# Side-chain substitutions in a minibinder against Lachnellula SUMO

The target is the small ubiquitin-related modifier (SUMO) of Lachnellula, one of a family of proteins that cells attach to other proteins to regulate them. The site spans several β-strands and their neighbouring loops.

Target sequence: MSTNGSSAPESPTAAPVEEPKPKLQAIEVKVKDQHGNELTFKIKKTTPLEKVMNAYCTNKELSRDSLRFFYDGQRLNGKDTPESTFDLEDAADDEVYQIDVMMEQLGGY

Starting binder, 93 residues: SNNYSESVRKEIRKYLRYLESLRERFKKEKDDASFRKEMQIIINYILGVLKRNPSQQDILRKFEKVYKEQGGVGPDLSESISKYMDFFRSLLQ

The two are predicted to dock like this:
């Protein structure tokens, strides 16, 4: 009705209220082994981590059975997702979530 | 007491979480062979990280001593996990 749109004040987000929310659309995941070798992936919060694990294995030409993937004390399985695994709600804007990959040295088990 | 940087302390706390998770899963499923293999994998990972970081050679030397004293993973998995956890806790004192 009258002039309701003419002065939409941009509320100053209260000091930064929430930072720009874009980080939650793409989750950056870094997979790092004990030698310091890293690969970084961008995935959605609902993407099964199996996609990261498979892409890592393809890039490194390693068998999935020879590796174990861990995050912050948890052993991961392929059905886990960033949403089920990482604390996305409290993430910093530039958060990169590190997955530790550990190699089976003996093989054959 | 030890004056490790916060970055190093965060890594030690991460190692403690790996070991605690392993111990809790072992309590639920008593597949000794499988869990001993995972314990060895975790130990080898920690060794690799420590060897790569020259500033942490003191920790590496102490960790290798614990590893030798236990003969690796050791004959009793639950006791071995606890001894490695005690070692890492002592570093945070």
């Amino acid at each position: 009705m009258s002039t309701n749109g003419s002065s939409a004040p941009e509320s100053p987000t209260a000091a930064p209220v929430e930072e720009p929310k874009p980080k939650l659309q793409a989750i950056e995941v870094k997979v790092k082994d004990q030698h310091g070798n890293e690969l970084t992936f961008k995935i959605k919060k609902t993407t099964p981590l199996e996609k990261v694990m498979n892409a890592y294995c393809t890039n490194k030409e390693l068998s999935r059975d020879s590796l174990r993937f861990f995050y912050d004390g948890q052993r991961l399985n392929g059905k886990d997702t960033p949403e089920s695994t990482f604390d996305l709600e409290d993430a910093a804007d530039d958060e990169v979530y590190q997955i530790d990959v550990m190699m089976e040295q003996l093989g054959g088990y | 007491s030890n004056n490790y940087s916060e970055s190093v302390r965060k890594e030690i706390r991460k190692y403690l979480r790996y070991l605690e998770s392993l111990r809790e899963r072992f309590k639920k499923e008593k597949d000794d062979a499988s869990f001993r293999k995972e314990m060895q994998i975790i130990i080898n990972y920690i060794l690799g990280v420590l060897k790569r970081n020259p500033s942490q050679q003191d920790i590496l030397r102490k960790f290798e001593k614990v590893y030798k004293e236990q003969g690796g993973v050791g004959p009793d998995l639950s006791e071995s996990i606890s001894k490695y956890m005690d070692f890492f806790r002592s570093l945070l004192q």

On the target, F70 and M102 offer nonpolar strand surface, accompanied by acidic D72, D100 and E104, basic K32, R68 and R75, and a loop carrying Q34 and H35. The binder meets this site with helices 1 and 2. All structures and binding outcomes here are computed predictions, not measurements. Each trial modifies the best design so far, called the incumbent, and is compared with it.

Trial 1. The Y45Q and R52S substitutions together are predicted to hurt binding severely. In the incumbent's helix 2, Y45 lies against target Q34, D100 and M102 and hydrogen-bonds to D100, while R52 rests on target H35 and G36 and bonds to the Q34 backbone. The variant cannot be placed reliably. Both replacements are smaller and may cover less surface, but their effects cannot be separated.

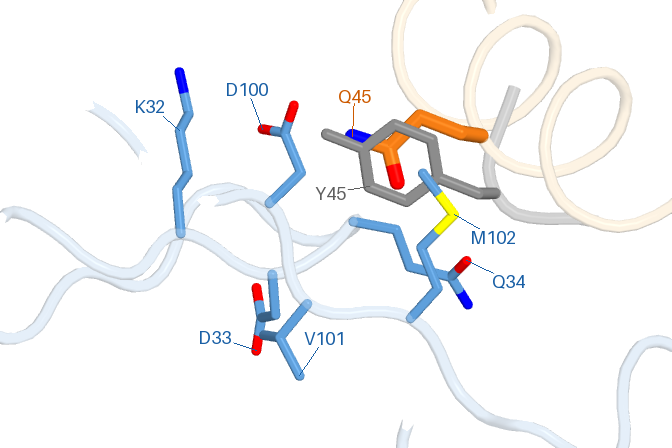
Y45Q, with the old side chain in gray, the new one in orange, and target residues including Q34, D100 and M102 in blue. In every panel, a dashed line is a polar contact in that particular model; a bond that most other predictions lack is treated as absent in the text.

Trial 2. If Y18Q is tested, it is expected to come out about level with the incumbent. On helix 1, Y18 touches target F70, G73, D100 and M102 and hydrogen-bonds to D100. Glutamine keeps only F70 and G73. Binder S21 also loses its bond to the G73 backbone, while binder K14 gains contact with target D72. The aromatic ring appears dispensable, but the substitution is not kept.

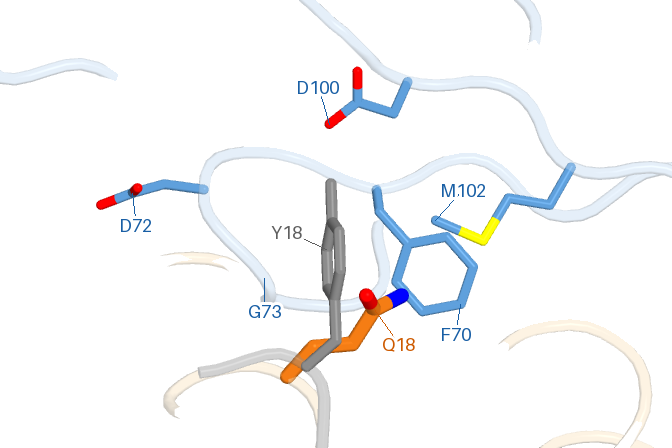
Y18Q beside target F70, G73, D100 and M102.

Trial 3. N44S leaves the binder's predicted hold on the target much as it was. On helix 2, N44 only grazes target Q105, whereas serine settles against E104 and Q105 and hydrogen-bonds to the Q105 backbone. Meanwhile, binder K37 loses its packing and salt bridge with E104. The gain and loss may cancel, and the incumbent stays.

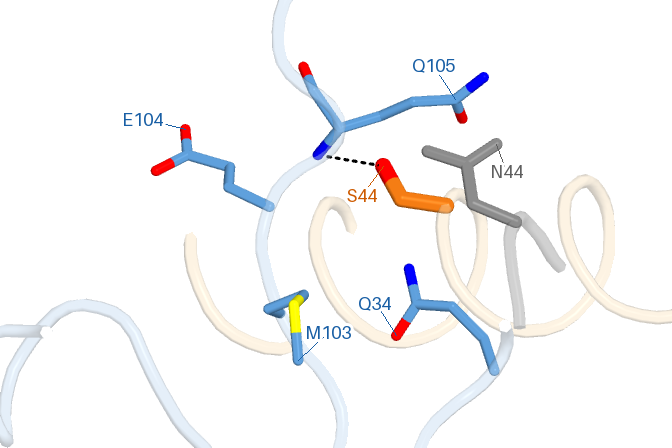
N44S near target M103, E104 and Q105.

Trial 4. The I41H substitution greatly weakens predicted binding. I41, on helix 2, fits against target R68, M102 and E104, and the histidine variant has no dependable pose. Isoleucine plausibly suits the methionine and the hydrocarbon stems of the two charged residues better than a flat, polar ring does.

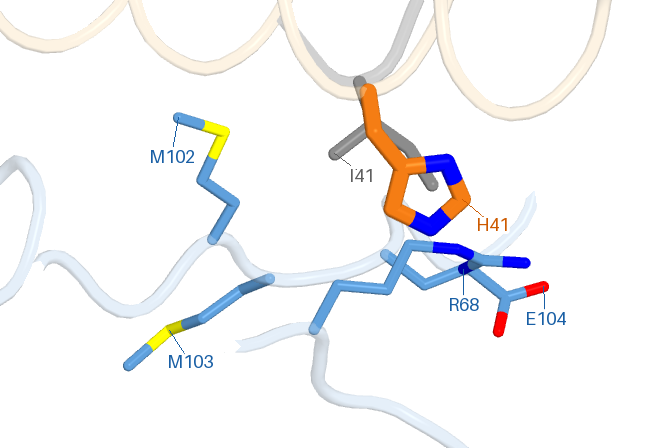
I41H among target R68, M102 and E104.

Trial 5. E38F is expected to finish far behind the incumbent. E38, on helix 2, leans on target F70 and forms a salt bridge with R75. Phenylalanine could in principle pair with the F70 ring, but no convincing complex emerges. Losing a negative charge beside the target's arginines is a likely cost.

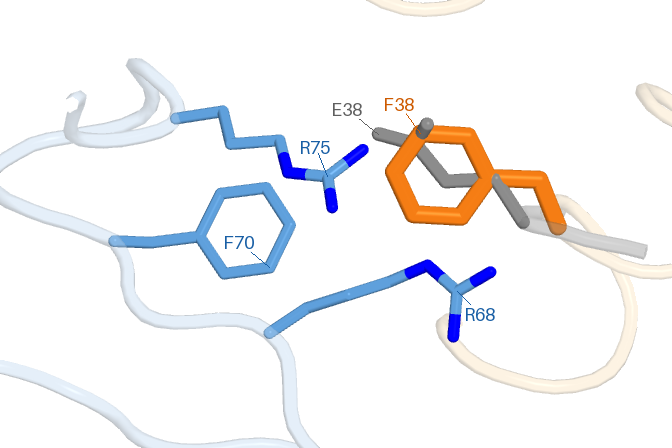
E38F facing target R68, F70 and R75.

Trial 6. R17L with Y18N leaves the modelled hold much looser. On helix 1, R17 makes a salt bridge with target D72 that leucine cannot form, and asparagine has less reach than Y18 toward target F70 and M102. The variant's placement is too uncertain to show new contacts, and either substitution could be responsible.

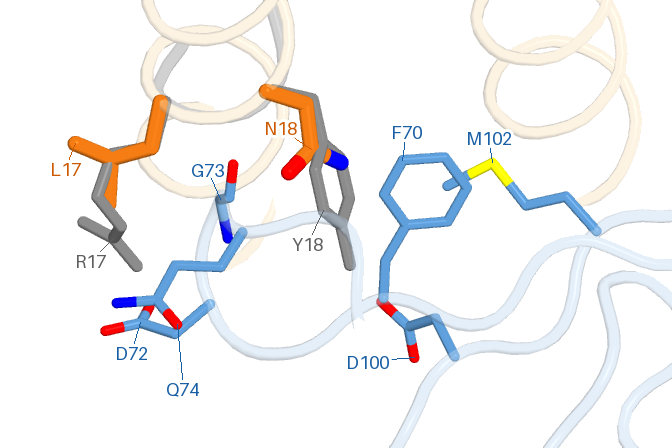
R17L and Y18N laid onto the earlier design's pose, near target F70, D72 and M102.

Trial 7. Combining I41N and Y45E is predicted to harm binding greatly. Both original helix 2 residues touch target M102, and both become strongly polar. Glutamate also brings negative charge to a position beside target D100. Poorer nonpolar packing and repulsion are reasonable explanations, though there is no reliable structure to check them against.

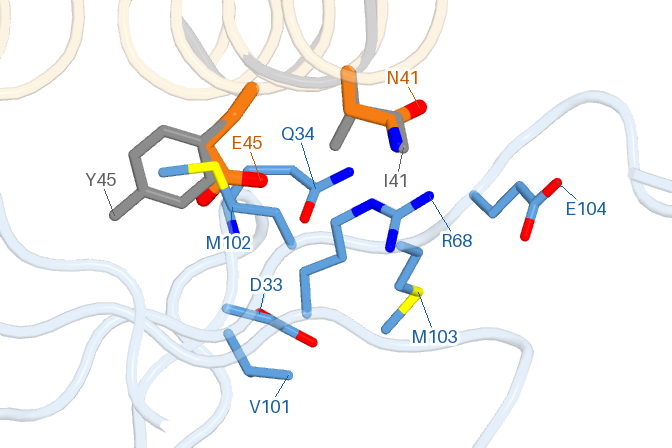
I41N and Y45E superimposed on the earlier design's pose, with target Q34, R68, M102 and E104.

Trial 8. I41D should, by prediction, come out behind the incumbent. Aspartate forms a salt bridge with target R68 but gives up isoleucine's contacts with M102 and E104. Binder R52 also loses its bond to the target Q34 backbone and its contact with G36. The new charge pair apparently does not repay these losses.

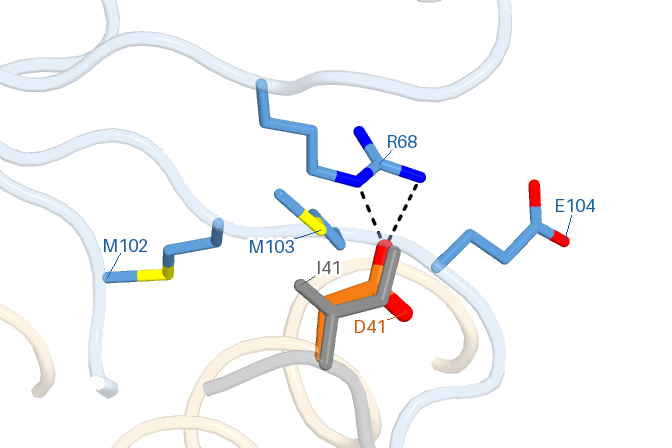
I41D beside target R68, M102 and E104.

Trial 9. R17K with I41N loosens the predicted hold. Lysine preserves the salt bridge to target D72. Asparagine touches and hydrogen-bonds to target E104 but lets go of R68 and M102. Elsewhere, binder I42 reaches M102, binder K37 is no longer close to R68, and binder R52 loses its backbone bond to target Q34. The contacts point toward position 41 as the cost, without isolating it.

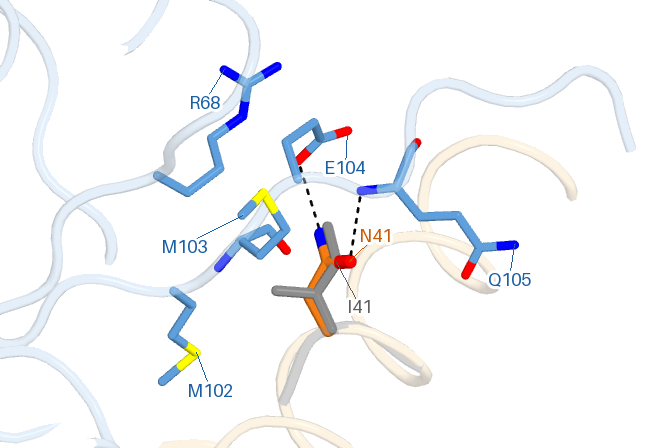
I41N with target R68, M102, E104 and Q105.

Trial 10. The E38R substitution sharply reduces predicted binding. It reverses the charge of the residue that pairs with target R75, and the binder finds no trustworthy placement. Repulsion from target R75 and nearby R68 is the natural inference.

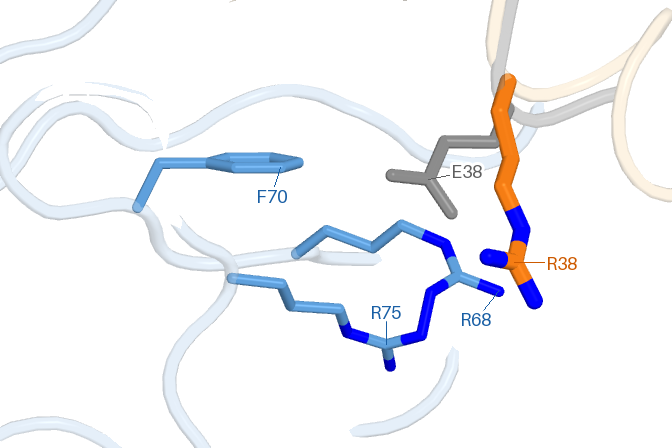
E38R opposite target R68, F70 and R75.

Trial 11. Tested together, K14R and Y18D are expected to trail the incumbent by a wide margin. On helix 1, K14 forms a salt bridge with target D100, and Y18 hydrogen-bonds to the same residue. Arginine retains the positive charge, whereas aspartate removes packing surface and may repel D100. With two substitutions and an unresolved pose, the cause remains open.

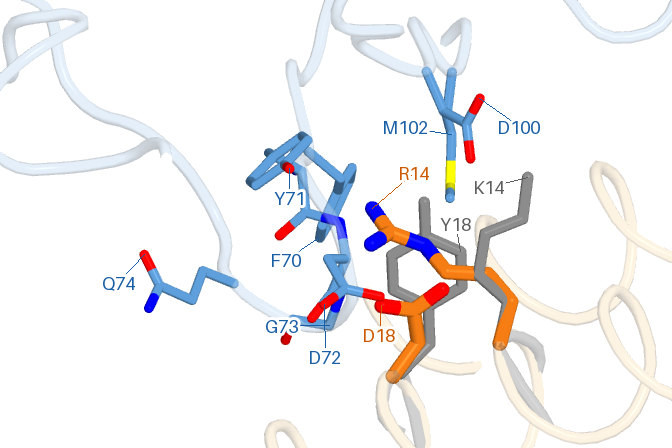
K14R and Y18D laid onto the earlier design's pose, near target F70, D72, D100 and M102.

Trial 12. Y18H leaves the computed hold looser than the incumbent's. Histidine retains contact with target F70, G73 and M102 and the hydrogen bond to D100, losing only the packing against D100. Glutamine gives up more at no evident cost, so the contacts do not explain this result.

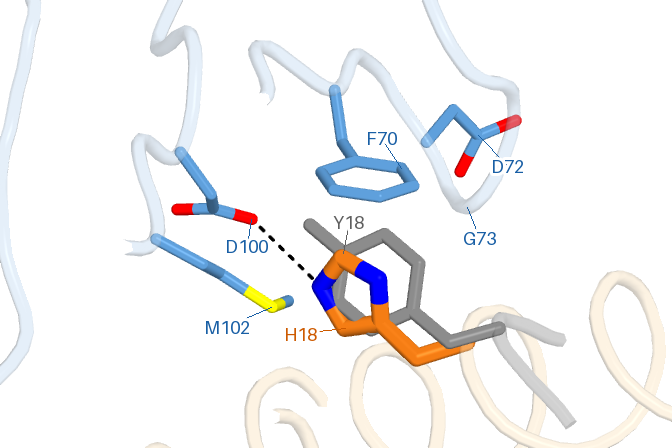
Y18H beside target F70, G73, D100 and M102.

Trial 13. The E38P and R52Q pair is predicted to damage binding badly. Proline loses the salt bridge to target R75 and the contact with F70, merely brushing R68, and it may also strain helix 2. Glutamine keeps target H35 but loses G36 and the Q34 backbone bond. It removes a positive charge near target K32, yet any relief seems outweighed by the combined losses.

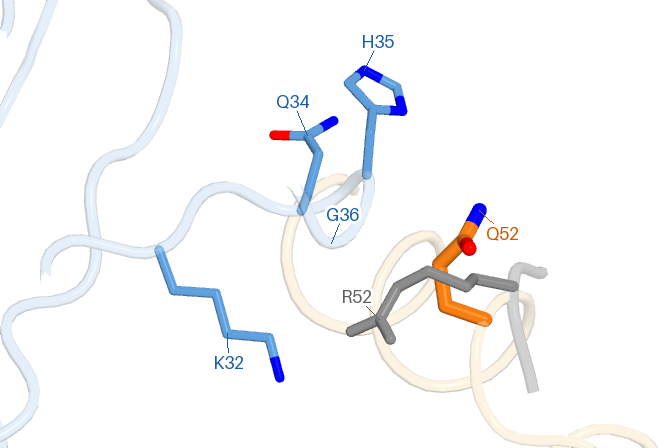
R52Q alongside target K32, Q34, H35 and G36.

Trial 14. Y45M is expected to fall far behind the incumbent. Methionine is hydrophobic, but no credible pose shows it taking over tyrosine's contacts with target Q34, D100 and M102. This suggests that nonpolar character alone is insufficient here, and that a broad, rigid ring matters.

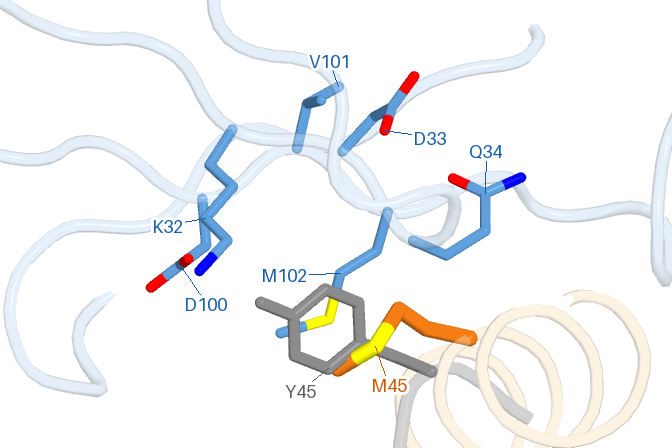
Y45M near target Q34, D100 and M102.

Trial 15. K14A makes the predicted hold far looser. Alanine touches target D72 but cannot reproduce lysine's salt bridge with D100. No other contact change is apparent, so a positive charge facing this acidic part of the target appears important.

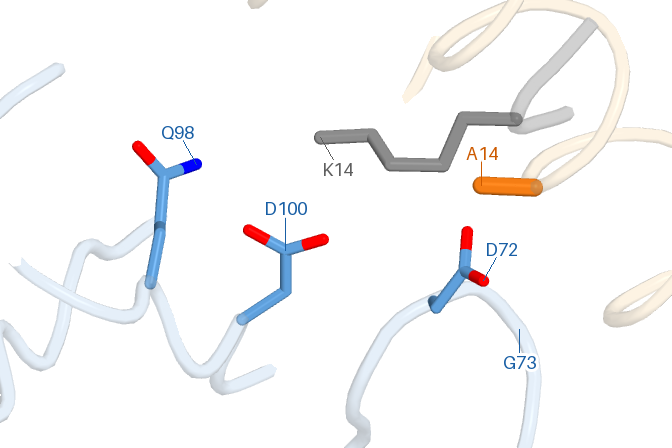
K14A with target D72, G73, Q98 and D100.

Trial 16. The E38W substitution hurts predicted binding. Tryptophan still lies against target F70, but the R75 salt bridge disappears. Binder K37 is also no longer near the like charge of target R68, which does not rescue the design. Aromatic bulk again seems a poor exchange for the carboxylate.

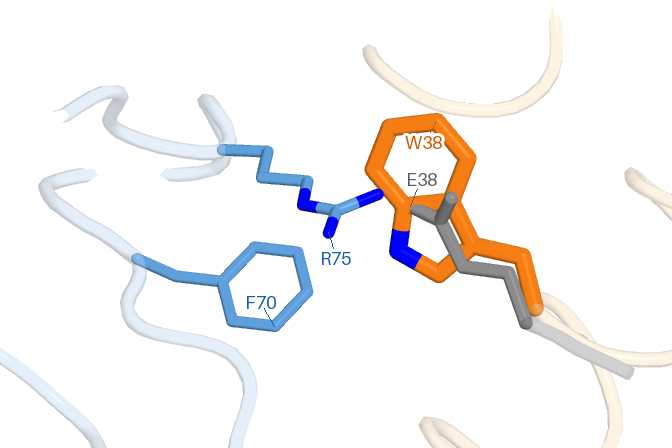
E38W beside target F70 and R75.

Trial 17. If Y45F is tested, it is predicted to come out ahead of the incumbent. Removing the hydroxyl sacrifices the hydrogen bond to target D100, but the ring keeps its contacts with Q34, D100 and M102 and adds D33. The hydroxyl may cost more to strip of water than its bond returns. Y45F is carried forward in the new incumbent.

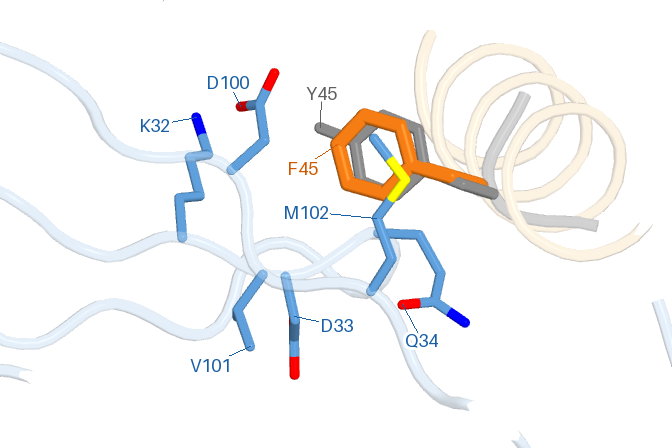
Y45F among target D33, Q34, D100 and M102.

Trial 18. Y18K leaves the modelled hold much looser than that of the F45 incumbent. In that design, Y18 touches target F70, G73 and M102 and hydrogen-bonds to D100. Lysine might seem a good partner for D100, yet the variant has no well-defined pose. A charge may be poorly tolerated against the nonpolar F70 and M102 surface.

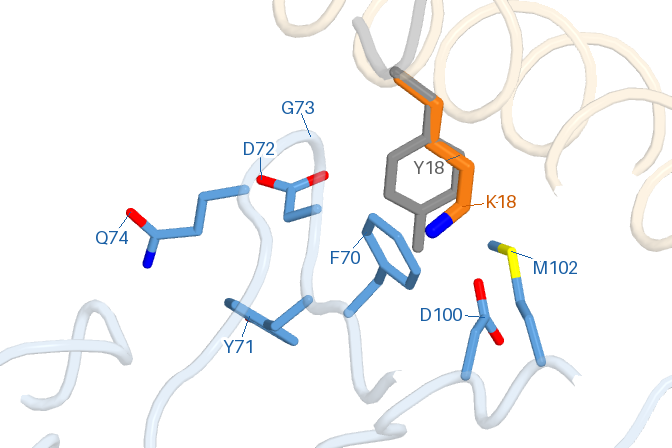
Y18K overlaid on the earlier design's pose, with target F70, G73, D100 and M102.

Trial 19. The Y18I and R25M substitutions together help predicted binding. Isoleucine keeps the contacts with target F70, G73 and M102 without the D100 hydrogen bond. Farther along helix 1, neither the incumbent's R25 nor the new methionine touches the target consistently. Binder K14 gains contact with target D72, and binder R17 bonds to the D72 backbone and meets G73. Binder F45 and V49 lose target D33 and Q34, respectively. Helix 1 may sit better against the D72 loop, though neither substitution can be credited alone. Both are kept.

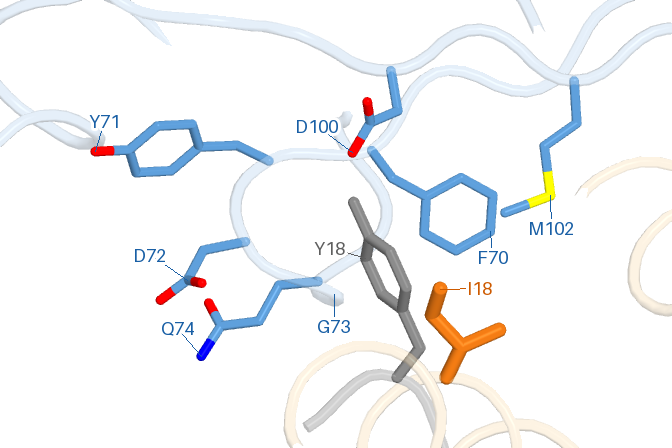
Y18I near target F70, D72, G73 and M102.

The best design overall carries Y18I, R25M and Y45F, and is predicted to bind far better than the start.

Final sequence: SNNYSESVRKEIRKYLRILESLREMFKKEKDDASFRKEMQIIINFILGVLKRNPSQQDILRKFEKVYKEQGGVGPDLSESISKYMDFFRSLLQ

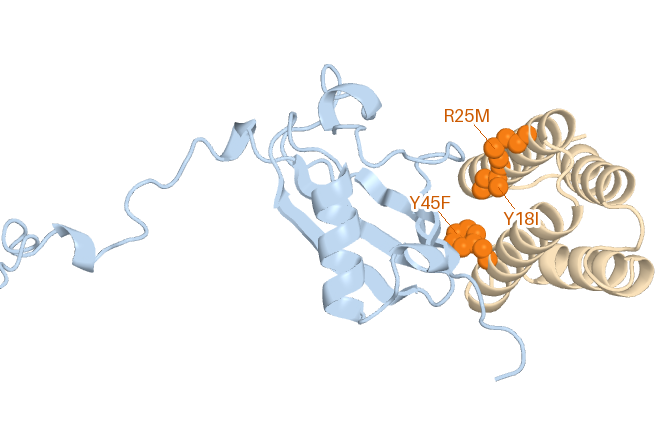
The whole final complex, with the target in pale blue, the binder in pale orange, and the Y18I, R25M and Y45F side chains as orange spheres.

Against this target, the predictions favor a nonpolar centre in which binder positions 18, 41 and 45 converge on target M102. Position 45 does best with phenylalanine, and position 41 prefers isoleucine to every polar or charged replacement tried. Position 18 covers target F70 and G73, tolerating glutamine and doing best with isoleucine in the company of binder M25. Neither 18 nor 45 needs a hydrogen bond to target D100.

Around that centre, the predictions favor complementary charges, most clearly binder K14 facing target D100 and binder E38 facing target R68 and R75. Binder R17, K37 and R52 engage target D72, E104 and the Q34 loop, respectively, although their individual contributions are untested. The changes to avoid are introducing charge at 18 or 41, removing the ring at 45, trimming the lysine at 14 to alanine, and exchanging the acid at 38 for an aromatic or basic side chain.